How does a small protein grip a surface where greasy patches lie among charged and polar groups? That is the problem posed by this site on a HEPN domain-containing protein from Thermococcaceae. Its helices display alanine, valine and leucine alongside histidine, lysine and arginine, so a binder has to cover nonpolar surface while leaving polar atoms with either a partner or access to water.

The target sequence is: MNADEIRALLRKAEERLAASRELFERGHYAFAISSAYYVMFYCARALLLSKGITPKSHAGVHAQLGKEFVKTGEMPARLYTGYSKALNMRHTADYDAFVEYTERDAREVLRYAEEFLAFTKSYLEGKNDAD

The starting design is a 69-residue minibinder, with an acidic first helix, a loop and two more helices: DDEDDESGSLGFTRKDLELIAKGNKFVIELLKEQIKKSSSKEDIEYNKRNVKELKKPARNFERSARRLQ

This is the structural model for those sequences.
């Protein structure tokens, strides 16, 4: 039913991961963090859609992910922490002209995004098998 | 998504910031409860580390919400 949309969200996540890696290699750390955030955002949307939940806002996706995946023990809390850190970095950059992100910051967020995508694929593959 | 324009701000309202802060606090409280119930050193350290790292964004979103009053 939702399989085509879930696959589209995962393709968007893959595209953002490739972009994040390229931006990181070129030293564009704030942009790399932004793209890595979107990897996790699209993954979170795919996960929620697999349960029939479609929040349309960044805040809604964040809140529902905690309730529907971390509370249940289905998602490691560390990935939620990484997602929250990346969201916070994006938020801070919108309102603080002096904030600068380092190579270390970007590397950490990129690693979270990679782990998040791997988790998402594994979860969704396992969910299909359980049917 | 028009809201997801890469070149633009996320445009968080006060309600958005409060919802994000609530989500972070919810997970922090869940982890604290798991620490209380656990007899595994490894699980306790895992959960403590996550609480520590999630507190900073949780506080920042709360502060941002208050500033929009």
């Amino acid at each position: 039913m939702n399989a085509d949309e879930i696959r589209a969200l995962l393709r968007k996540a893959e595209e953002r991961l490739a972009a994040s890696r390229e931006l990181f290699e070129r030293g564009h750390y704030a942009f790399a963090i932004s793209s890595a955030y979107y990897v996790m955002f699209y993954c979170a949307r795919a996960l929620l859609l697999s349960k029939g939940i479609t929040p349309k806002s960044h805040a809604g996706v964040h809140a529902q992910l905690g309730k529907e995946f971390v509370k249940t023990g289905e998602m490691p809390a560390r990935l939620y922490t990484g997602y929250s850190k990346a969201l916070n970095m994006r938020h801070t950059a919108d309102y603080d002209a002096f904030v600068e992100y380092t190579e270390r910051d970007a590397r950490e967020v990129l690693r979270y995004a990679e782990e998040f995508l791997a988790f998402t694929k594994s979860y969704l593959e396992g969910k299909n098998d359980a049917d | 998504d028009d809201e997801d324009d890469e070149s633009g701000s996320l445009g968080f309202t006060r309600k958005d910031l409060e919802l994000i802060a609530k989500g972070n606090k919810f997970v922090i409280e869940l982890l604290k409860e798991q620490i209380k119930k656990s007899s595994s050193k490894e699980d306790i350290e895992y959960n403590k580390r996550n609480v520590k790292e999630l507190k900073k964004p949780a506080r920042n979103f709360e502060r941002s919400a208050r500033r929009l009053q």

Each mutant is compared with the template, meaning the best design so far. Every structure and every effect on binding described here comes from a computational prediction, and none is measured.

## Asn60Thr

Asn60, in the binder's third helix, hydrogen bonds to the target's Asn88 and Thr92 and also rests against the former. Once Asn60Thr is introduced, the design is predicted to become a far weaker binder. The mutant has no reliable placement on the target, so its contacts cannot be read. Threonine is shorter and branches next to the backbone, which may cost both hydrogen-bonding reach and helix stability.

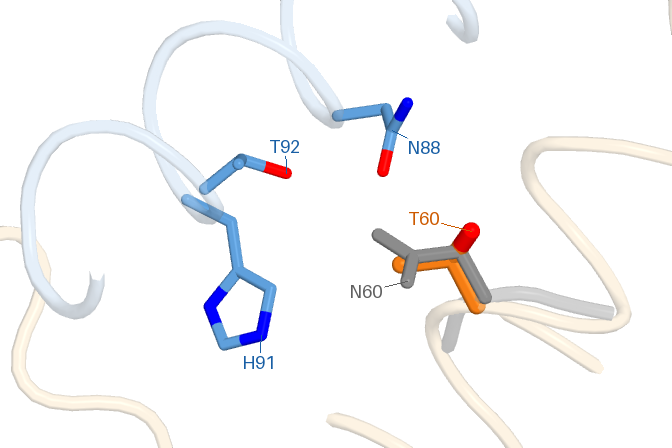
Asn60Thr near the target's Asn88, His91 and Thr92, with the old side chain gray, the new one orange and target residues blue. The close-ups each come from a single predicted structure, whose polar contacts are dashed; the text counts only contacts that most of the models share.

## Leu30Glu

Leu30, in the binder's second helix, lies against the target's Val70 and Lys71. After Leu30Glu, the binder is expected to show a large loss in affinity relative to the template. No convincing bound arrangement emerges. A nearby lysine might seem to invite a carboxylate, but the position probably needs nonpolar contact with the valine and the lysine's carbon chain.

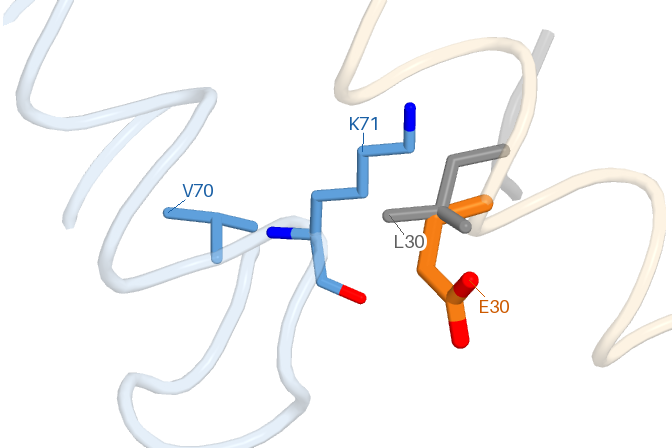
Leu30Glu beside the target's Val70 and Lys71.

## Glu6Arg

In the first helix, the binder's Glu6 touches the target's Arg16 and forms a salt bridge with it. Applied to this binder, Glu6Arg is predicted to be neutral for binding, and the template stays as it is. The arginine finds no lasting partner. The original bridge probably contributes little, as is common for charge pairs exposed to water.

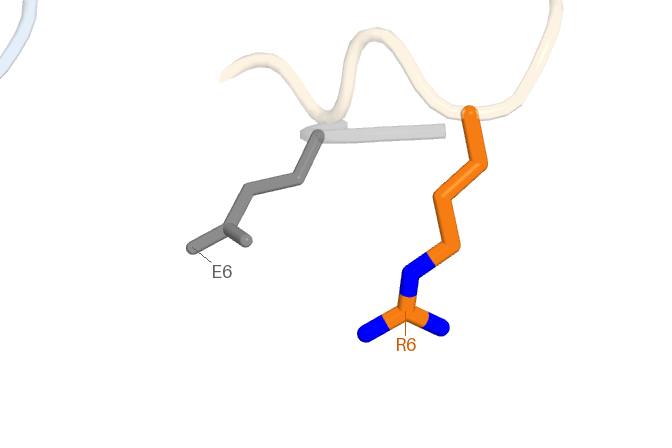
Glu6Arg, with the old binder laid onto the new pose and no target residue close enough to draw.

## Phe61Trp

Phe61 extends from the third helix to meet the target's Leu87, Asn88 and His91. With Phe61Trp in place, the design becomes a much weaker binder in the prediction. The complex is too uncertain to assign contacts. A plausible reading is that a space suited to one ring cannot take tryptophan's fused pair.

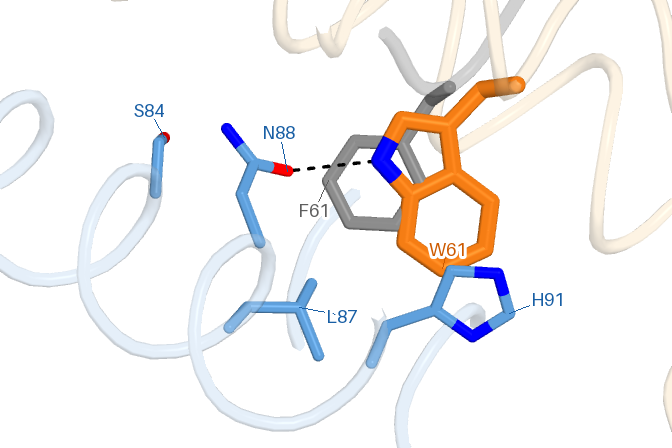
Phe61Trp among the target's Ser84, Leu87, Asn88 and His91.

## Val27Trp

The binder's Val27, in the second helix, nestles against the target's Val70 and Tyr80. After Val27Trp, computed affinity falls far below the template's. This mutant cannot be positioned on the target with any certainty. Replacing a compact side chain with the largest one likely keeps the helix from seating.

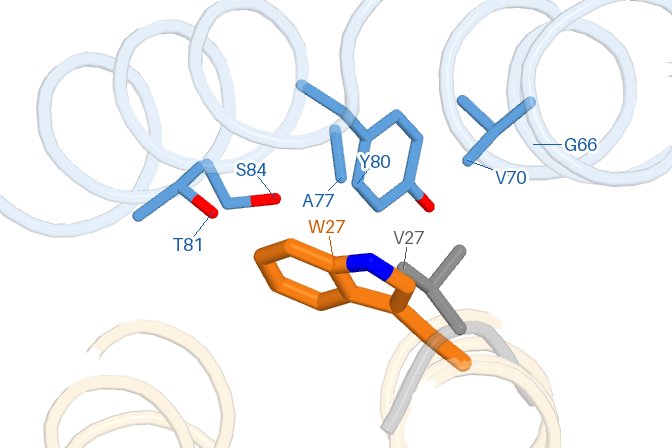
Val27Trp laid onto the earlier design's pose, with the target's Gly66, Val70, Ala77, Tyr80, Thr81 and Ser84.

## Val51Ile

Val51 sits in the binder's third helix and makes no consistent contact with the target. Val51Ile is predicted to be beneficial for binding, and this mutant becomes the template. Isoleucine has no steady target partner either, and the binder's Asn50 stops resting on the target's Arg78, so the contacts do not explain the gain. The extra carbon may improve packing within the binder.

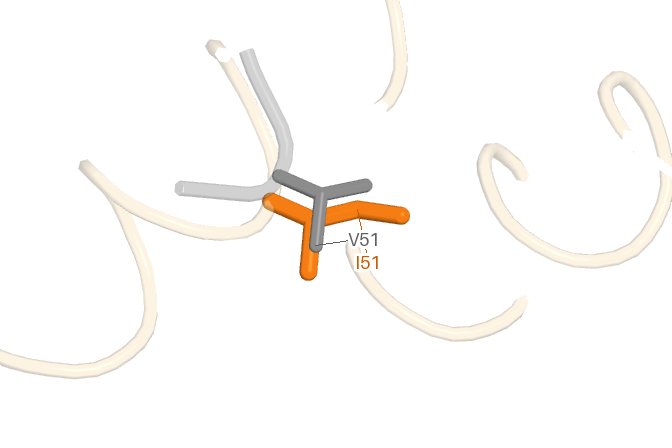
Val51Ile, with no target residue near enough to be shown.

## Leu19Glu

Leu19, in the second helix, covers the target's Ala59 and Ala63. Once Leu19Glu is introduced, modelled binding is neither tighter nor weaker, so leucine stays. Glutamate touches both alanines too. Its two methylene groups can presumably supply the packing while the charged tip points toward water.

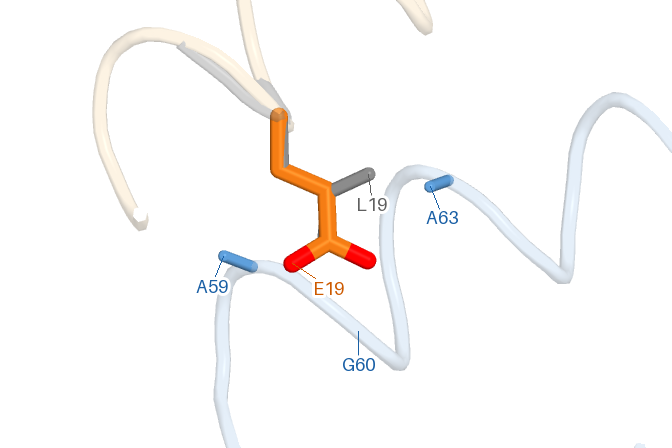
Leu19Glu next to the target's Ala59, Gly60 and Ala63.

## Phe26His

The second helix lays Phe26 across the target's Gly66, Lys67 and Lys71. After Phe26His, the binder is expected to lose affinity relative to the template. Histidine holds no steady contact. The binder also loses hydrogen bonds from Gly23 to the target's Tyr80 and from Tyr46 to the target's Arg78 backbone, along with Leu54's packing against that same Tyr80. A smaller, more polar ring seems a poor cover for glycine and the lysines' carbon chains.

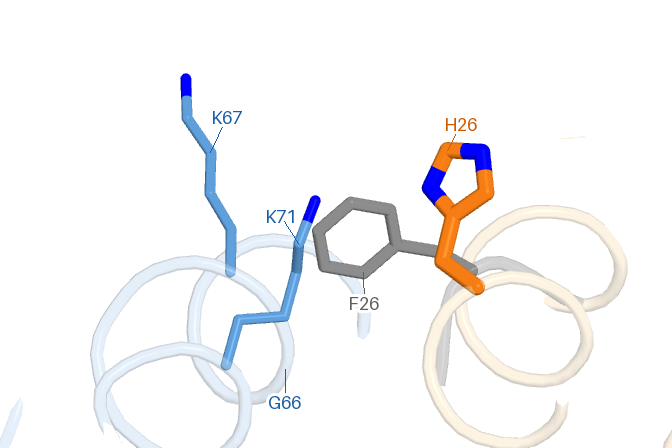
Phe26His with the target's Gly66, Lys67 and Lys71.

## Ser7Tyr

Ser7 lies in the binder's loop, without a regular partner on the target. Applied here, Ser7Tyr is predicted to be neutral for binding and is not kept. Despite its reach, tyrosine forms no persistent contact, which suggests that this side chain has little role in the interface.

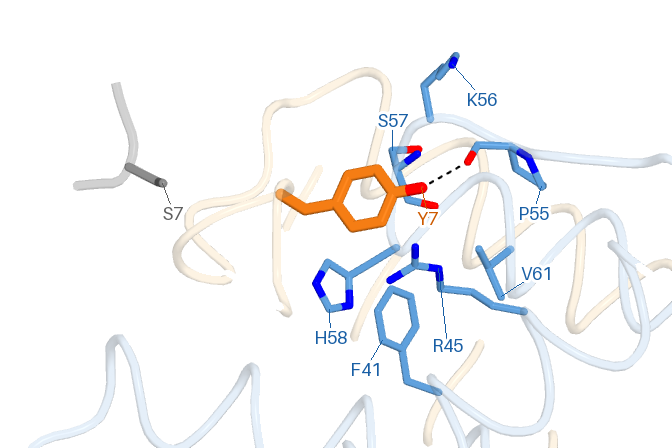
Ser7Tyr, with the old binder laid onto the new pose, near target residues including Phe41, Arg45, Lys56 and His58.

## Val27Met

The template still has Val27 against the target's Val70 and Tyr80. Once Val27Met is introduced, the design is predicted to bind more weakly. Methionine keeps both contacts and reaches the target's Gly66. However, the binder's Phe26 leaves that glycine, its Leu31 leaves the target's Ala77, and its Gly23 loses the hydrogen bond to the target's Tyr80. Together with the larger penalty for tryptophan, this suggests that extra bulk here displaces neighbouring contacts.

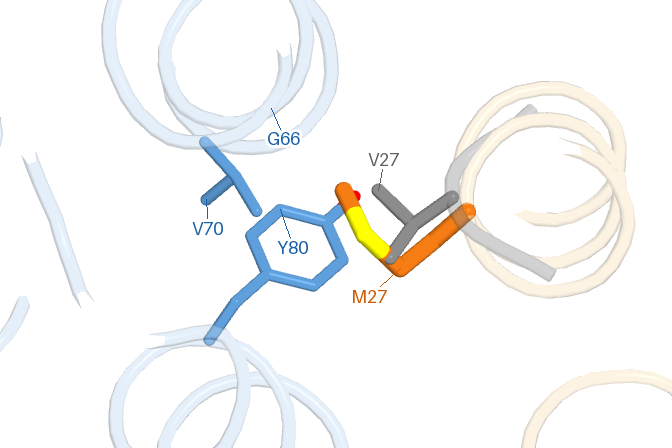
Val27Met beside the target's Gly66, Val70 and Tyr80.

## Phe12Tyr

From the loop, the binder's Phe12 touches the target's His58, Leu87 and His91. After Phe12Tyr, computed affinity is on a par with the template's, and phenylalanine stays. Tyrosine retains only the His58 contact, and the binder's Ile20 comes away from the target's His62. Possibly in compensation, the binder's Ser9 gains a backbone hydrogen bond to the target's Asp94, and its Glu53 settles against the target's Lys85.

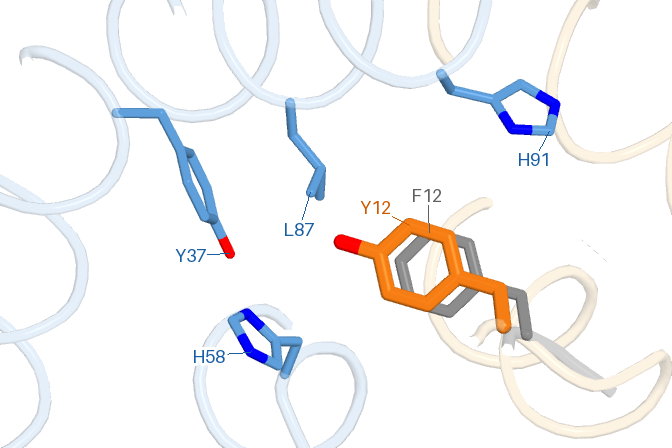
Phe12Tyr among the target's Tyr37, His58, Leu87 and His91.

## Leu10Tyr

Leu10, also in the loop, leans on the target's Arg90 in this template. Leu10Tyr is predicted to make little difference to binding and is not carried forward. The tyrosine lies against the target's Asp94 and Tyr95 instead, apparently trading one patch for another of similar value.

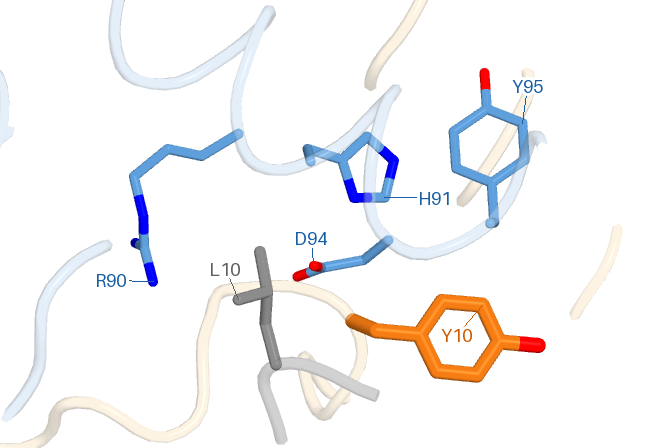
Leu10Tyr near the target's Arg90, His91, Asp94 and Tyr95.

## Tyr46Asp

Tyr46, in the third helix, rests on the target's Arg78 and hydrogen bonds to its backbone. With Tyr46Asp introduced, the design is modelled as neither a tighter nor a weaker binder, leaving the template unchanged. Aspartate has no stable target contact, while the binder's Asn60 gains a hydrogen bond to the target's Tyr95. Either that offsets the loss or the tyrosine matters less than its contacts imply.

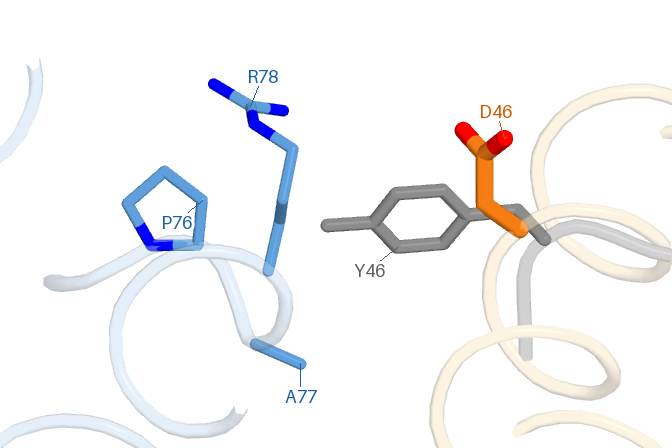
Tyr46Asp by the target's Pro76, Ala77 and Arg78.

## Pro57Arg

Pro57 sits within the third helix, touching the target's Lys85 and Asn88. After Pro57Arg, the binder is expected to roughly match the template's affinity, so proline remains. Arginine keeps both contacts and hydrogen bonds to the asparagine, but brings positive charge close to the lysine. The binder's Glu53 loses its salt bridge to that lysine, Gly23 its hydrogen bond to the target's Tyr80, and Asn50 its contact with the target's Ala77. Gains and losses may simply cancel.

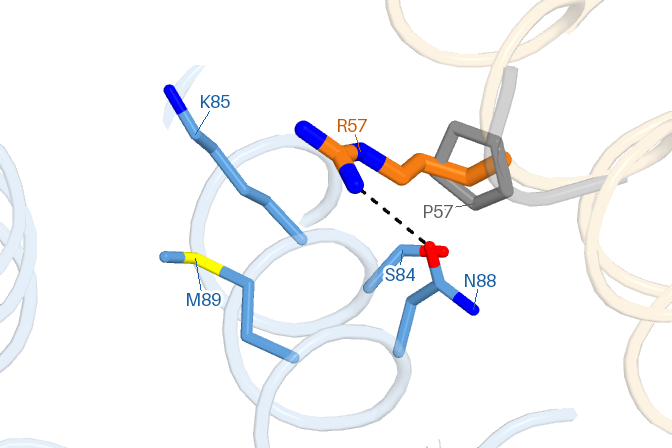
Pro57Arg with the target's Ser84, Lys85, Asn88 and Met89.

## Leu19Ile

The binder's Leu19 spans the target's Ala59 and Ala63. Applied to this binder, Leu19Ile is predicted to be strongly detrimental to binding. Isoleucine reaches only the first alanine. Farther away, the binder's Leu10 loses contact with the target's Arg90, and its Asn60 no longer hydrogen bonds to the target's Asn88. Since glutamate is tolerated here, shape probably matters more than greasiness: leucine and glutamate both leave the backbone through an unbranched carbon, whereas isoleucine branches immediately.

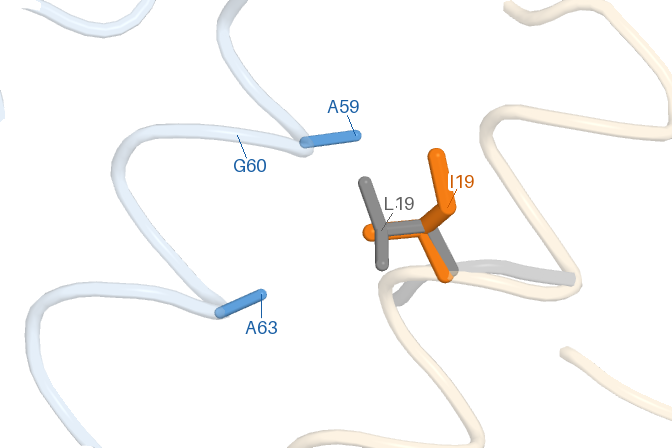
Leu19Ile next to the target's Ala59, Gly60 and Ala63.

## Phe26Thr

The ring of the binder's Phe26 covers the target's Gly66, Lys67 and Lys71. Once Phe26Thr is introduced, predicted binding becomes weaker. Threonine only grazes Lys71, and the binder's Leu54 parts from the target's Tyr80. As with histidine, the likely shortfall is a lack of broad nonpolar surface.

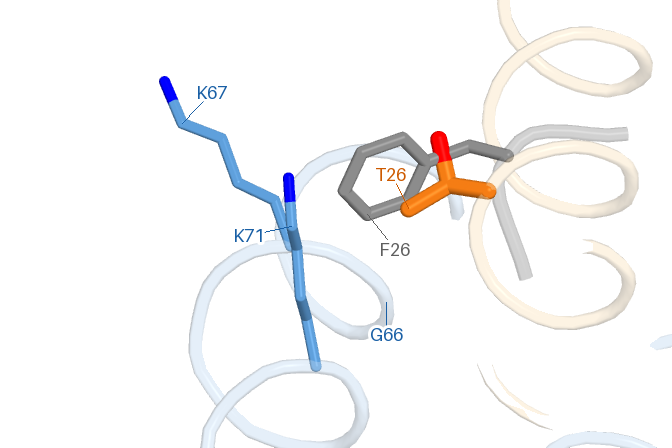
Phe26Thr with the target's Gly66, Lys67 and Lys71.

## Gln34Arg

Gln34, in the binder's second helix, has no sustained contact with the target. After Gln34Arg, the binder shows a predicted gain in affinity, and the mutation joins Val51Ile in the template. Arginine hydrogen bonds to the backbone of the target's Val70, although the binder's Val27 loses its contact with that residue. The longer side chain probably reaches a carbonyl oxygen that glutamine cannot.

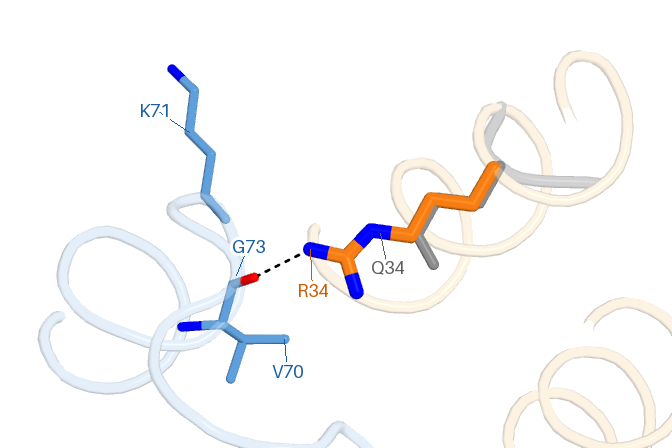
Gln34Arg near the target's Val70, Lys71 and Gly73.

## Asn24Ile

Asn24, in the second helix, hydrogen bonds to the target's His62 and Ser84. Applied to this binder, Asn24Ile is predicted to benefit binding, and it is kept. Isoleucine packs against the same two residues. Elsewhere, the binder's Val27 returns to the target's Val70, its Glu3 forms a salt bridge with the target's Lys12, and its Glu53 hydrogen bonds to the target's Tyr112. In exchange, the binder's Ile20 and Phe26 lose contact with the target's His62 and Gly66 respectively, and its Gly23 loses the bond to the target's Tyr80. Asparagine must shed water to form its hydrogen bonds, and they may repay that cost less well than a snug nonpolar contact would.

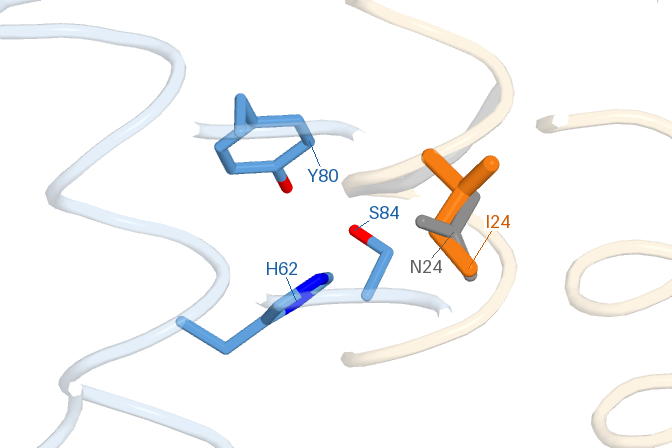
Asn24Ile among the target's His62, Tyr80 and Ser84.

## What this target wants

The best design combines Val51Ile, Gln34Arg and Asn24Ile. It is predicted to bind far better than the starting design, and its interface is modelled with confidence.

Its sequence is: DDEDDESGSLGFTRKDLELIAKGIKFVIELLKERIKKSSSKEDIEYNKRNIKELKKPARNFERSARRLQ

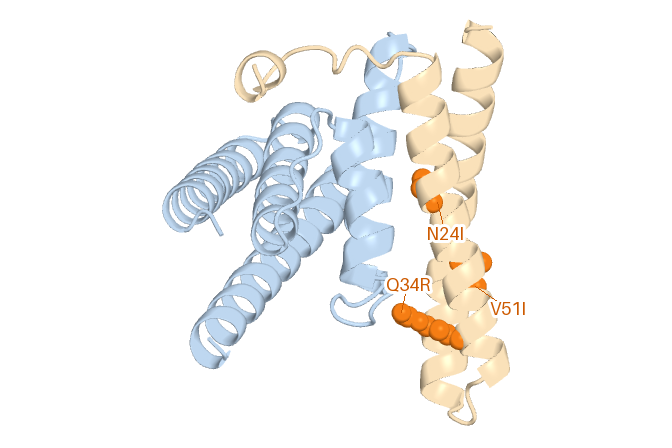
The whole final complex, with the target pale blue, the binder pale orange and side chains that differ from the start as orange spheres.

The predictions favor a closely fitted, largely nonpolar face on the binder's second helix. That means isoleucine at 24 against the target's His62 and Ser84, phenylalanine at 26 over the target's Lys67 and Lys71, a compact valine at 27 against the target's Val70 and Tyr80, and leucine at 30. Position 19 accepts leucine or glutamate, both unbranched at the first side-chain carbon, and arginine at 34 adds a hydrogen bond to the target's backbone.

On the third helix, they favor asparagine at 60 for bonding to the target's Asn88, phenylalanine at 61 against the target's Leu87 and His91, and isoleucine at 51, which seems to act indirectly. Binder positions 6, 7, 10, 12, 46 and 57 each tolerate the one replacement tried, without a predicted gain.

The changes to avoid, on these predictions, are extra bulk at 27 or 61, smaller polar residues at 26, negative charge at 30, and the early branching of isoleucine at 19 or threonine at 60. Even where the target presents polar groups, a well-fitting nonpolar side chain can be favored over one that hydrogen bonds.